Client: The target is a Rop-like protein from Pseudomonadota, with this sequence: MVDLTKEERAAITATMKRVALLMDEIGWATPLAELTEAQVRALIEEAVEGFREAMSDIARAQTPEVPF

The starting nanobody is: QLQLVESGGGLVQAGGSMRLSCAASGFIKRYEMGWHRQAPGKQRELVAKILPIFIDYDDSVKGRFTISRDNTKNTVYLQMNSLKVEDTAVYYCAAENVYRAGGPAYWGQGTQVTVSS

Co-folded model of the target and the binder:
Amino acid sequence: MVDLTKEERAAITATMKRVALLMDEIGWATPLAELTEAQVRALIEEAVEGFREAMSDIARAQTPEVPF
Amino acid sequence: QLQLVESGGGLVQAGGSMRLSCAASGFIKRYEMGWHRQAPGKQRELVAKILPIFIDYDDSVKGRFTISRDNTKNTVYLQMNSLKVEDTAVYYCAAENVYRAGGPAYWGQGTQVTVSS
């Protein structure tokens, strides 16, 4: 298992918030065994997209002092 | 476009309690809602923020302040107990887009809280 960077940890935290909103739409009381394939796929896609976008936002915020 | 209007501020004695409300003009379900404050001569600072299952407080207010939300009324609350003179500030409601980094997208006008000794 690869250790996570500070940036990766921050991106996971941001991604957790997006995933939580999707779980709120699904319903937090839903047993894992009752999730549909579509719901599981949506959760995975949200996590992947959320992590990628958060990493991109973090990288943009760390732009070097010289814009070139 | 989300408009936020704070209310409930005023003058209170140290040790007292006060409840702030933030009414939103639209649905707040998909926003991380928060309260910030700005004392004279200081930068605006986060006080508390809330999203389903995630609540976070600044260390200076933990145990004294409680943030809550009612998505059906599109309203966020800040219950402030055991108030101290250093809590004196303008308090702002804020809404942050969960899908974008960069801090709050919408701010209220602010409500003054003054804690007298």

Consultant: All the structures and changes in binding discussed here come from prediction, not measurement.

Client: What does A101M do to the nanobody?

Consultant: Predicted binding is much stronger. The binder's A101, in CDR3, offers only a backbone hydrogen bond to the target's D57. Methionine keeps that bond and lies against A14, A54 and I58 on the target's helices. Its long, flexible side chain probably covers a nonpolar patch that alanine cannot reach. This design becomes the parent sequence, which new mutations are made on and compared with.

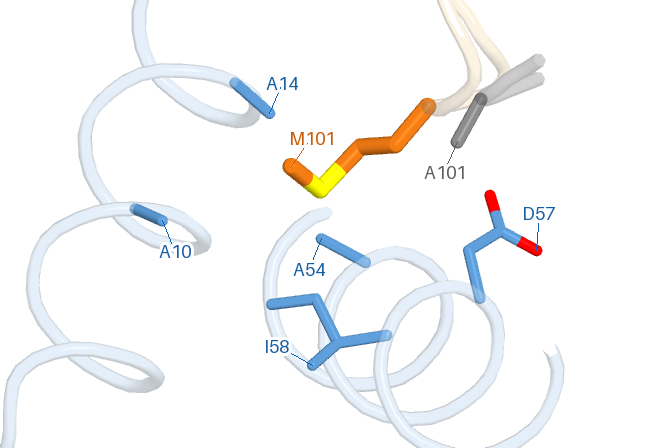
A101M near target residues A10, A14, A54, D57 and I58, with the old side chain in gray, the new one in orange and the target's residues in blue. Each close-up shows one of several predicted models, with close polar atoms joined by dashes; a bond that most other predictions lack is treated as absent in the text.

Client: How about L51I together with F54L?

Consultant: The pair is predicted to be harmless, but no improvement. In CDR2, I51 meets the target's K17 and L21 as leucine does, while L54 keeps the target's M16 and trades A20 for K17. The binder's R30 also loses its salt bridge to the target's E25. Both replacements are hydrophobic, which may be why they are tolerated. The parent sequence stays.

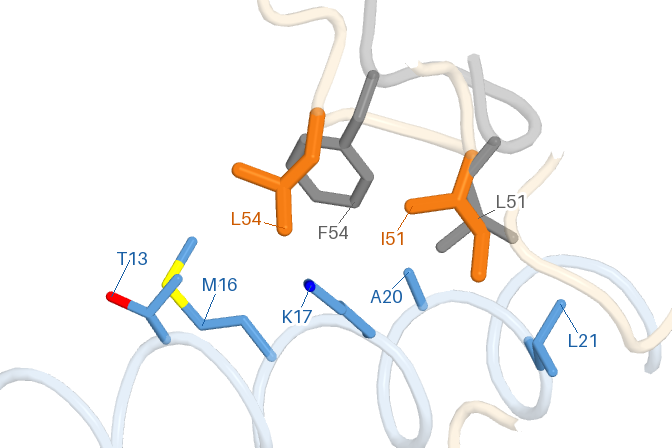
L51I and F54L with target residues T13, M16, K17, A20 and L21.

Client: And I53P?

Consultant: That mutation is predicted to be helpful. Isoleucine and proline at this CDR2 position both rest against W28, in a target loop, so the contacts alone don't explain the gain. Proline may steady the binder's backbone, and its ring often sits well against an aromatic face. The parent sequence now carries I53P and A101M.

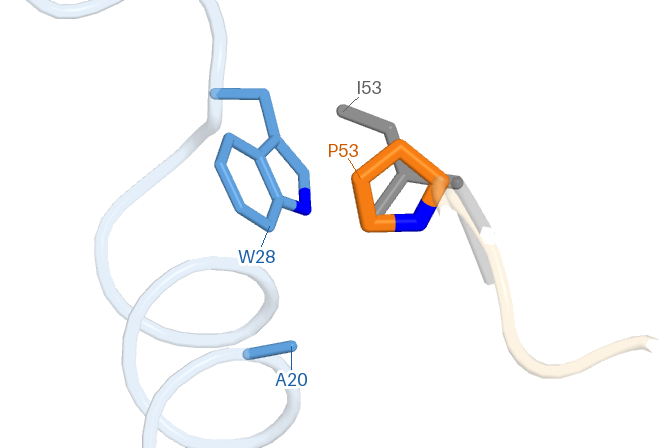
I53P beside the target's A20 and W28.

Client: What happens with L51F?

Consultant: Predicted binding is weaker. Here the binder's L51 touches the target's K17, and phenylalanine reaches L21 as well. However, the binder's V98 loses contact with the target's R18 and L21, which suggests that the larger ring crowds CDR3. Leucine stays.

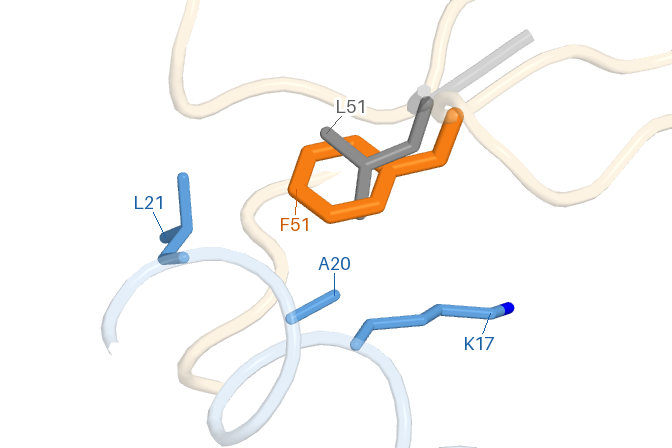
L51F with the target's K17, A20 and L21.

Client: And L51V, at the same position?

Consultant: Predicted binding is about the same. Valine lies against the target's K17 just as leucine does, so a smaller aliphatic side chain seems to be enough there. The parent sequence keeps L51.

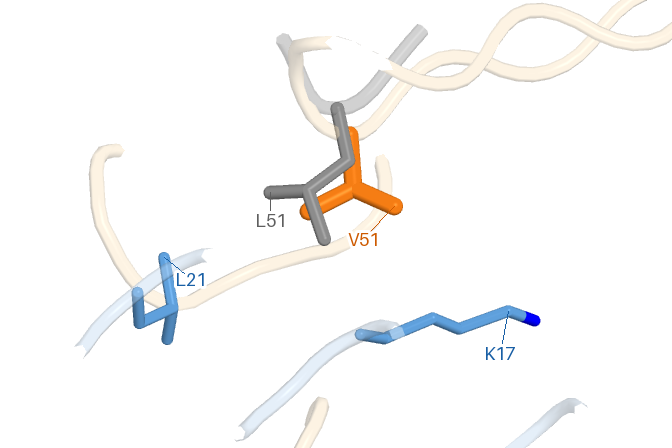
L51V next to target residues K17 and L21.

Client: What about R30Y with P53L?

Consultant: Together they are predicted to be harmful. In CDR1, R30 leans on the target's L21 and forms a salt bridge with its E25, whereas tyrosine only grazes L21. The salt bridge from the binder's K29 to the target's D24 goes too. L53 still meets the target's W28. The cost could lie in the lost charge pairs, the lost proline or both, and neither mutation is kept.

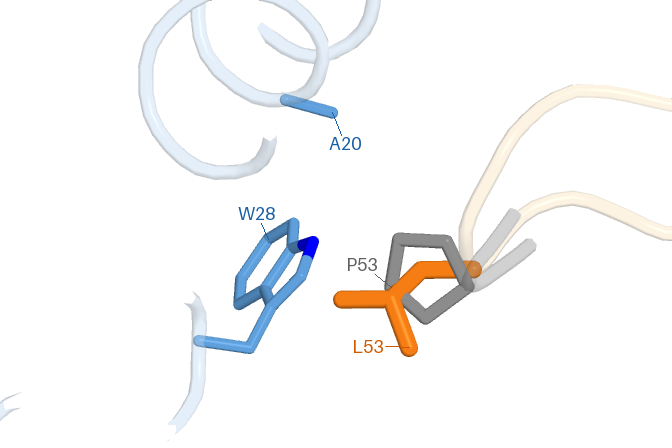
P53L with target residues A20 and W28.

Client: How do R30V and F54R fare together?

Consultant: Predicted binding is far weaker, and both are dropped. The nanobody cannot be placed reliably on the target, so there are no new contacts to interpret. Valine cannot reproduce R30's salt bridge to the target's E25, and arginine brings a charge to where F54 covers the target's nonpolar M16 and A20. Either could be responsible.

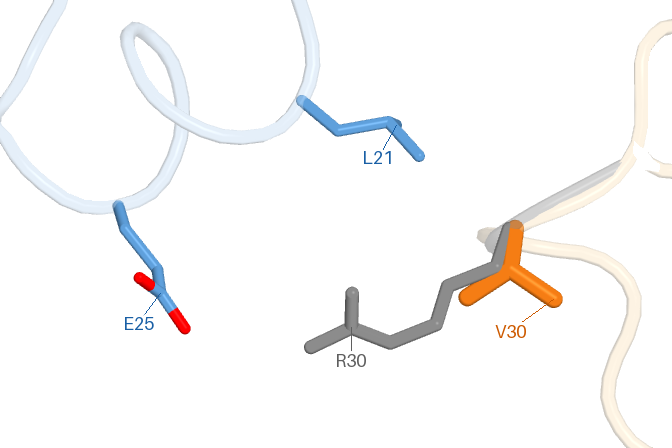
R30V, laid onto the parent sequence's pose, with the target's L21 and E25.

Client: What does P53F with R100S give?

Consultant: This combination is predicted to be very harmful. Phenylalanine still touches the target's W28, though it lacks proline's backbone constraint. In CDR3, R100 forms a salt bridge with the target's D57 while sitting near its like-charged R60, and serine only brushes D57. Both mutations may contribute, and the parent sequence is unchanged.

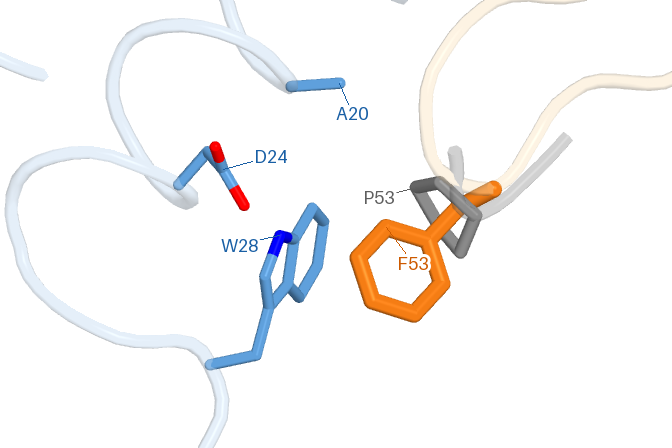
P53F among target residues A20, D24 and W28.

Client: And F54V alone?

Consultant: It weakens predicted binding. The binder's F54 spans the target's M16 and A20, while valine reaches only M16. Elsewhere, the binder's L51 picks up the target's L21, and M101 loses a contact it has with the target's A10 in the parent sequence. Valine is probably too short to cover the patch, so F54 stays.

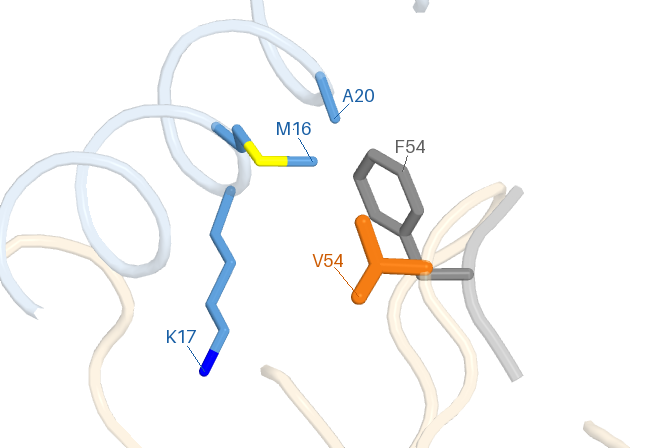
F54V with the target's M16, K17 and A20.

Client: What about K29W plus V98D?

Consultant: Predicted binding falls sharply, and neither is carried forward. In the parent sequence, K29 in CDR1 pairs with the target's D24, and V98 in CDR3 nestles among the target's K17, R18 and L21. This design has no trustworthy bound arrangement, so any explanation is tentative. Tryptophan cannot make the salt bridge, and aspartate may be costly to bury against leucine and the hydrocarbon stems of lysine and arginine.

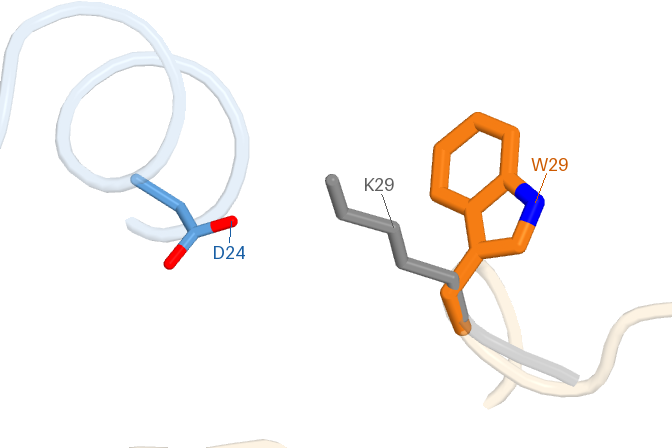
K29W, overlaid on the parent sequence's pose, beside target residue D24.

Client: And P53A with Y99V?

Consultant: These are predicted to be very harmful as a pair, and where the nanobody would sit is uncertain. The binder's P53 normally meets the target's W28, and Y99, in CDR3, lies along the target's R18 and L21. Shrinking both side chains plausibly removes too much contact surface, though their shares cannot be separated. The parent sequence stands.

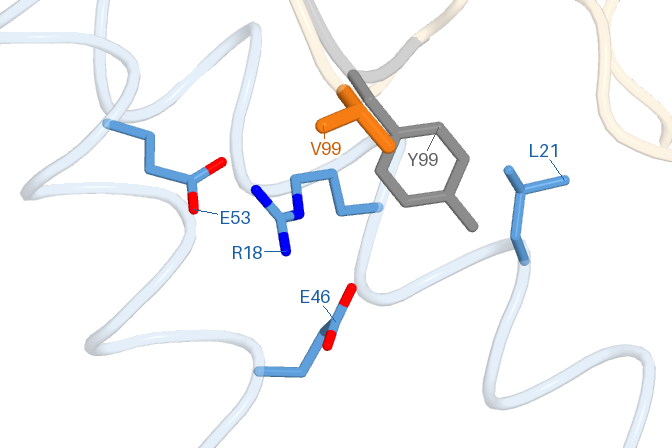
Y99V with target residues R18, L21, E46 and E53.

Client: What does R100D do?

Consultant: Binding is predicted to be weaker. Arginine's salt bridge with the target's D57 gives way to two negative charges close together, and the binder's M101 loses its backbone hydrogen bond to D57. Repulsion there apparently outweighs any relief from removing a positive charge near the target's R60. R100 is retained.

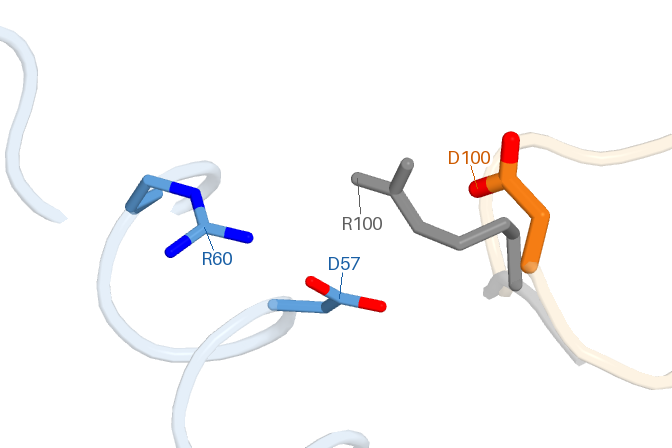
R100D near the target's D57 and R60.

Client: How about Y99D and R100K?

Consultant: The design has weaker predicted binding and is set aside. The binder's D99 gains a salt bridge with the target's R18 but gives up tyrosine's close fit against R18 and L21. K100 hardly reaches the target's D57, so arginine's salt bridge is lost. The new charge pair does not seem to repay those losses.

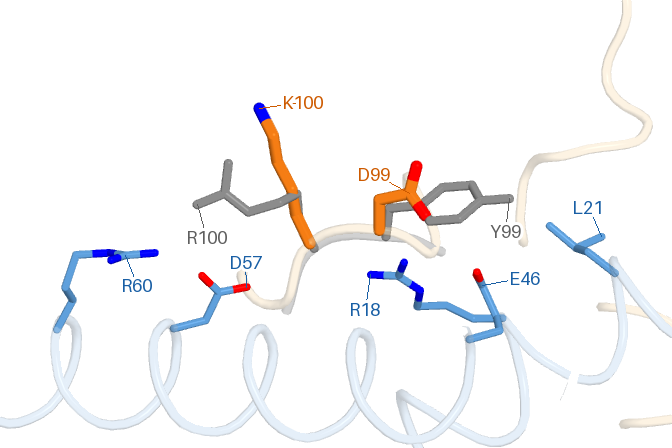
Y99D and R100K with target residues R18, L21, E46, D57 and R60.

Client: What is the outcome for F54P?

Consultant: It is predicted to be harmful. Phenylalanine covers the target's M16 and A20, but proline makes no consistent contact with the target. The binder's L51 gains the target's L21, apparently too little to compensate. As with valine, a short side chain seems to leave the patch uncovered, and the mutation is not kept.

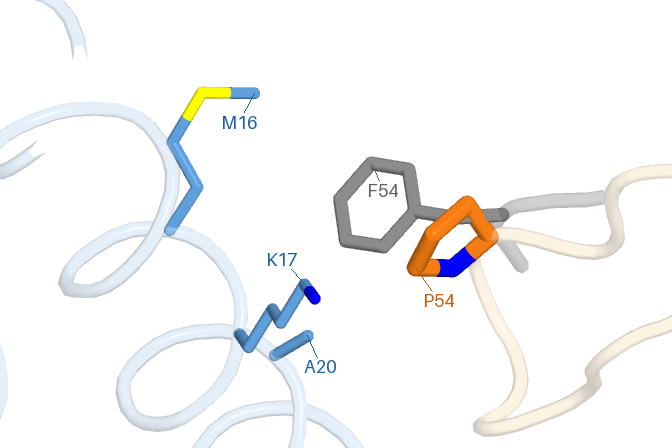
F54P alongside the target's M16, K17 and A20.

Client: And F54Y with M101W?

Consultant: Predicted binding is stronger. Tyrosine preserves phenylalanine's contacts with the target's M16 and A20. Tryptophan keeps the backbone hydrogen bond to the target's D57 and presses against D57 and I58, while giving up methionine's contacts with A10, A14 and A54. Its broad ring may fit that helix well, but the contacts don't clearly explain the gain, and neither mutation can take the credit alone. The parent sequence now carries I53P, F54Y and W101.

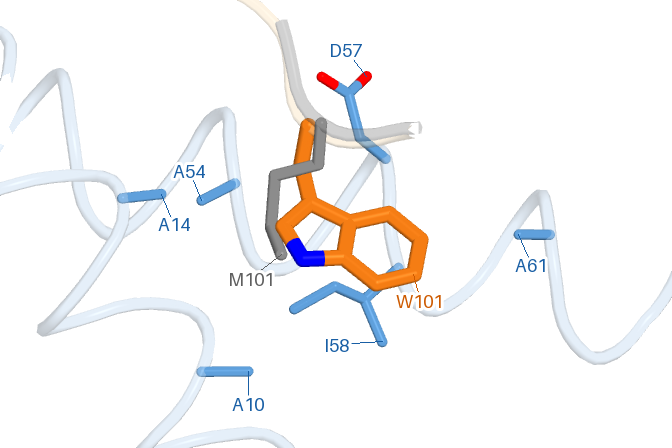
M101W with target residues A10, A14, A54, D57, I58 and A61.

Client: What does P53A do by itself?

Consultant: It makes predicted binding much weaker. Alanine still touches the target's W28, but its neighbors change: the binder's P52 now meets the target's D24, and Y54 loses the target's M16. This suggests that P53 helps hold CDR2 in shape as well as supplying a contact. Proline stays.

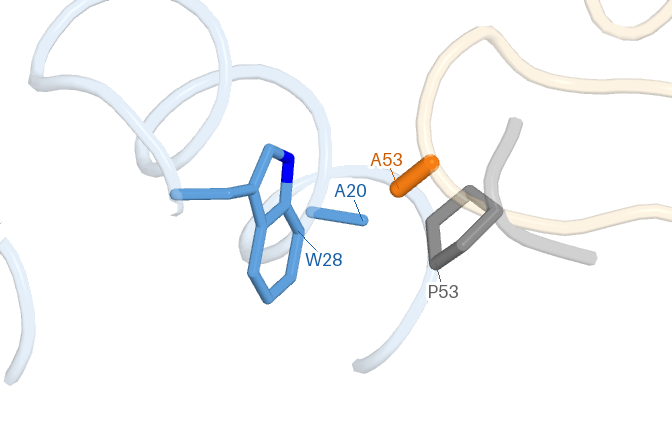
P53A next to the target's A20 and W28.

Client: And R100K by itself?

Consultant: That one is predicted to be harmless, with no clear gain. Here lysine forms the salt bridge with the target's D57 and sits near its R60, just as arginine does. Either positive residue seems able to serve, although lysine misses that bridge in the design with Y99D. The parent sequence keeps R100.

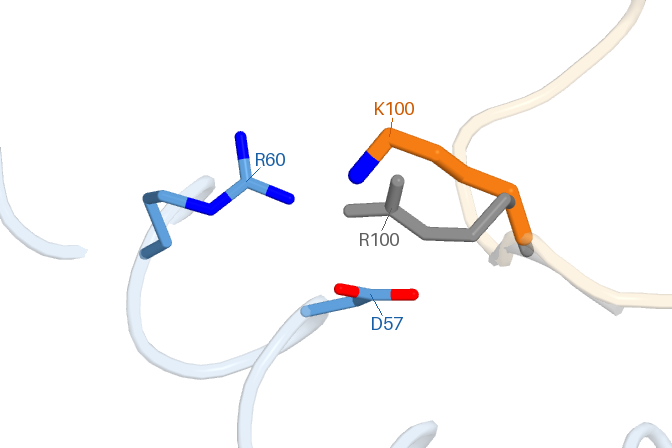
R100K with target residues D57 and R60.

Client: What happens with V98E?

Consultant: Predicted binding is far weaker, so valine remains. V98 fits against the target's K17, R18 and L21, and glutamate retains only L21. Despite the two positive residues nearby, it forms no salt bridge, which suggests that this site presents mainly their nonpolar stems. The binder's R30 gains a salt bridge to the target's E25, absent in the current parent sequence, without offsetting the loss.

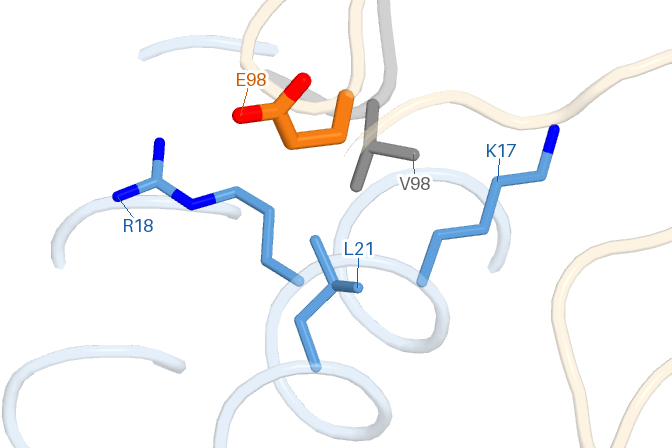
V98E among the target's K17, R18 and L21.

Client: How about R30K with W101E?

Consultant: The pair is predicted to be harmful and is not adopted. K30 touches the target's L21 as arginine does. E101 keeps the backbone hydrogen bond and the contact with the target's D57, and reaches its A14 and A54, but loses I58. A negative charge beside D57 on a largely nonpolar patch is a plausible cause, though R30K may contribute.

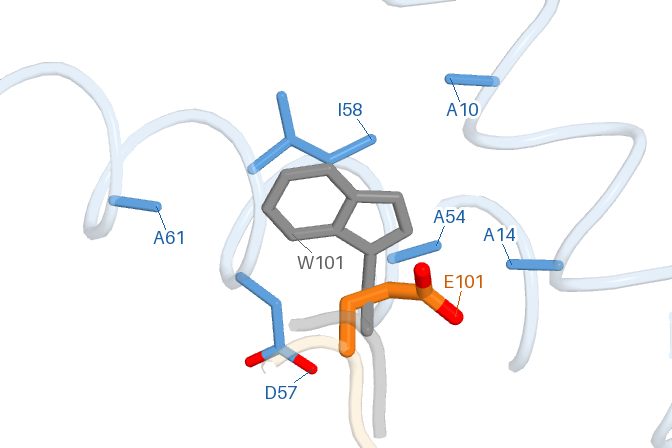
W101E with the target's A10, A14, A54, D57, I58 and A61.

Client: Which design ranks highest overall?

Consultant: The one that differs from the start by I53P, F54Y and A101W. Its predicted binding is much stronger than the starting nanobody's, and its interface is modelled with confidence. Its sequence is: QLQLVESGGGLVQAGGSMRLSCAASGFIKRYEMGWHRQAPGKQRELVAKILPPYIDYDDSVKGRFTISRDNTKNTVYLQMNSLKVEDTAVYYCAAENVYRWGGPAYWGQGTQVTVSS

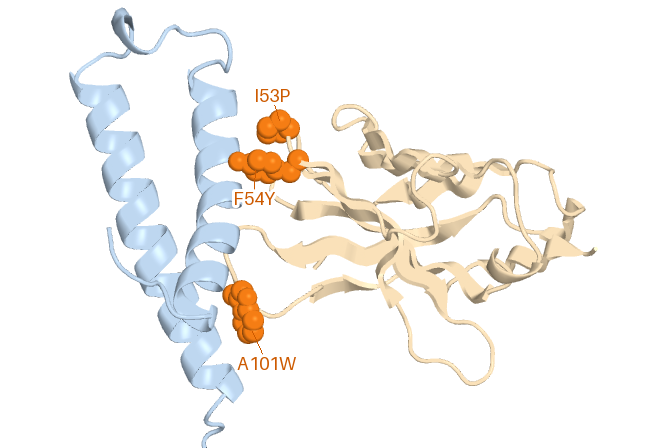
The whole final complex, with the target in pale blue, the binder in pale orange and the side chains of I53P, F54Y and A101W as orange spheres.

Client: So what does this target want from a binder?

Consultant: The predictions favor nonpolar contact along the target's helices, flanked by charge pairs. In CDR3, that means a large hydrophobic residue at 101, methionine or tryptophan, which reaches the target's I58 while its backbone bonds to D57. It also means valine at 98 against the target's K17, R18 and L21, and arginine or lysine at 100 facing D57. Tyrosine at 99 looks worth keeping for its fit against the target's R18 and L21, although it is only ever changed alongside another residue.

In CDR2, the predictions favor proline at 53 against the target's W28, and a sizeable, mostly nonpolar side chain at 54 over its M16 and A20. Tyrosine and phenylalanine both cover that patch, and leucine is tolerated alongside L51I. Position 51 suits a modest aliphatic residue against the target's K17. The best design also has salt bridges from the binder's K29 and E32 to the target's D24 and K17, respectively, though no design isolates their value.

The predictions argue against acidic residues at 98 and 100, and less directly at 99 and 101. They also disfavor replacing P53, shortening 54 to valine or proline, and enlarging 51 to phenylalanine. A lysine or arginine on the target does not always call for an acidic partner: around the binder's V98, the target's K17 and R18 appear to serve better as a surface for hydrophobic contact.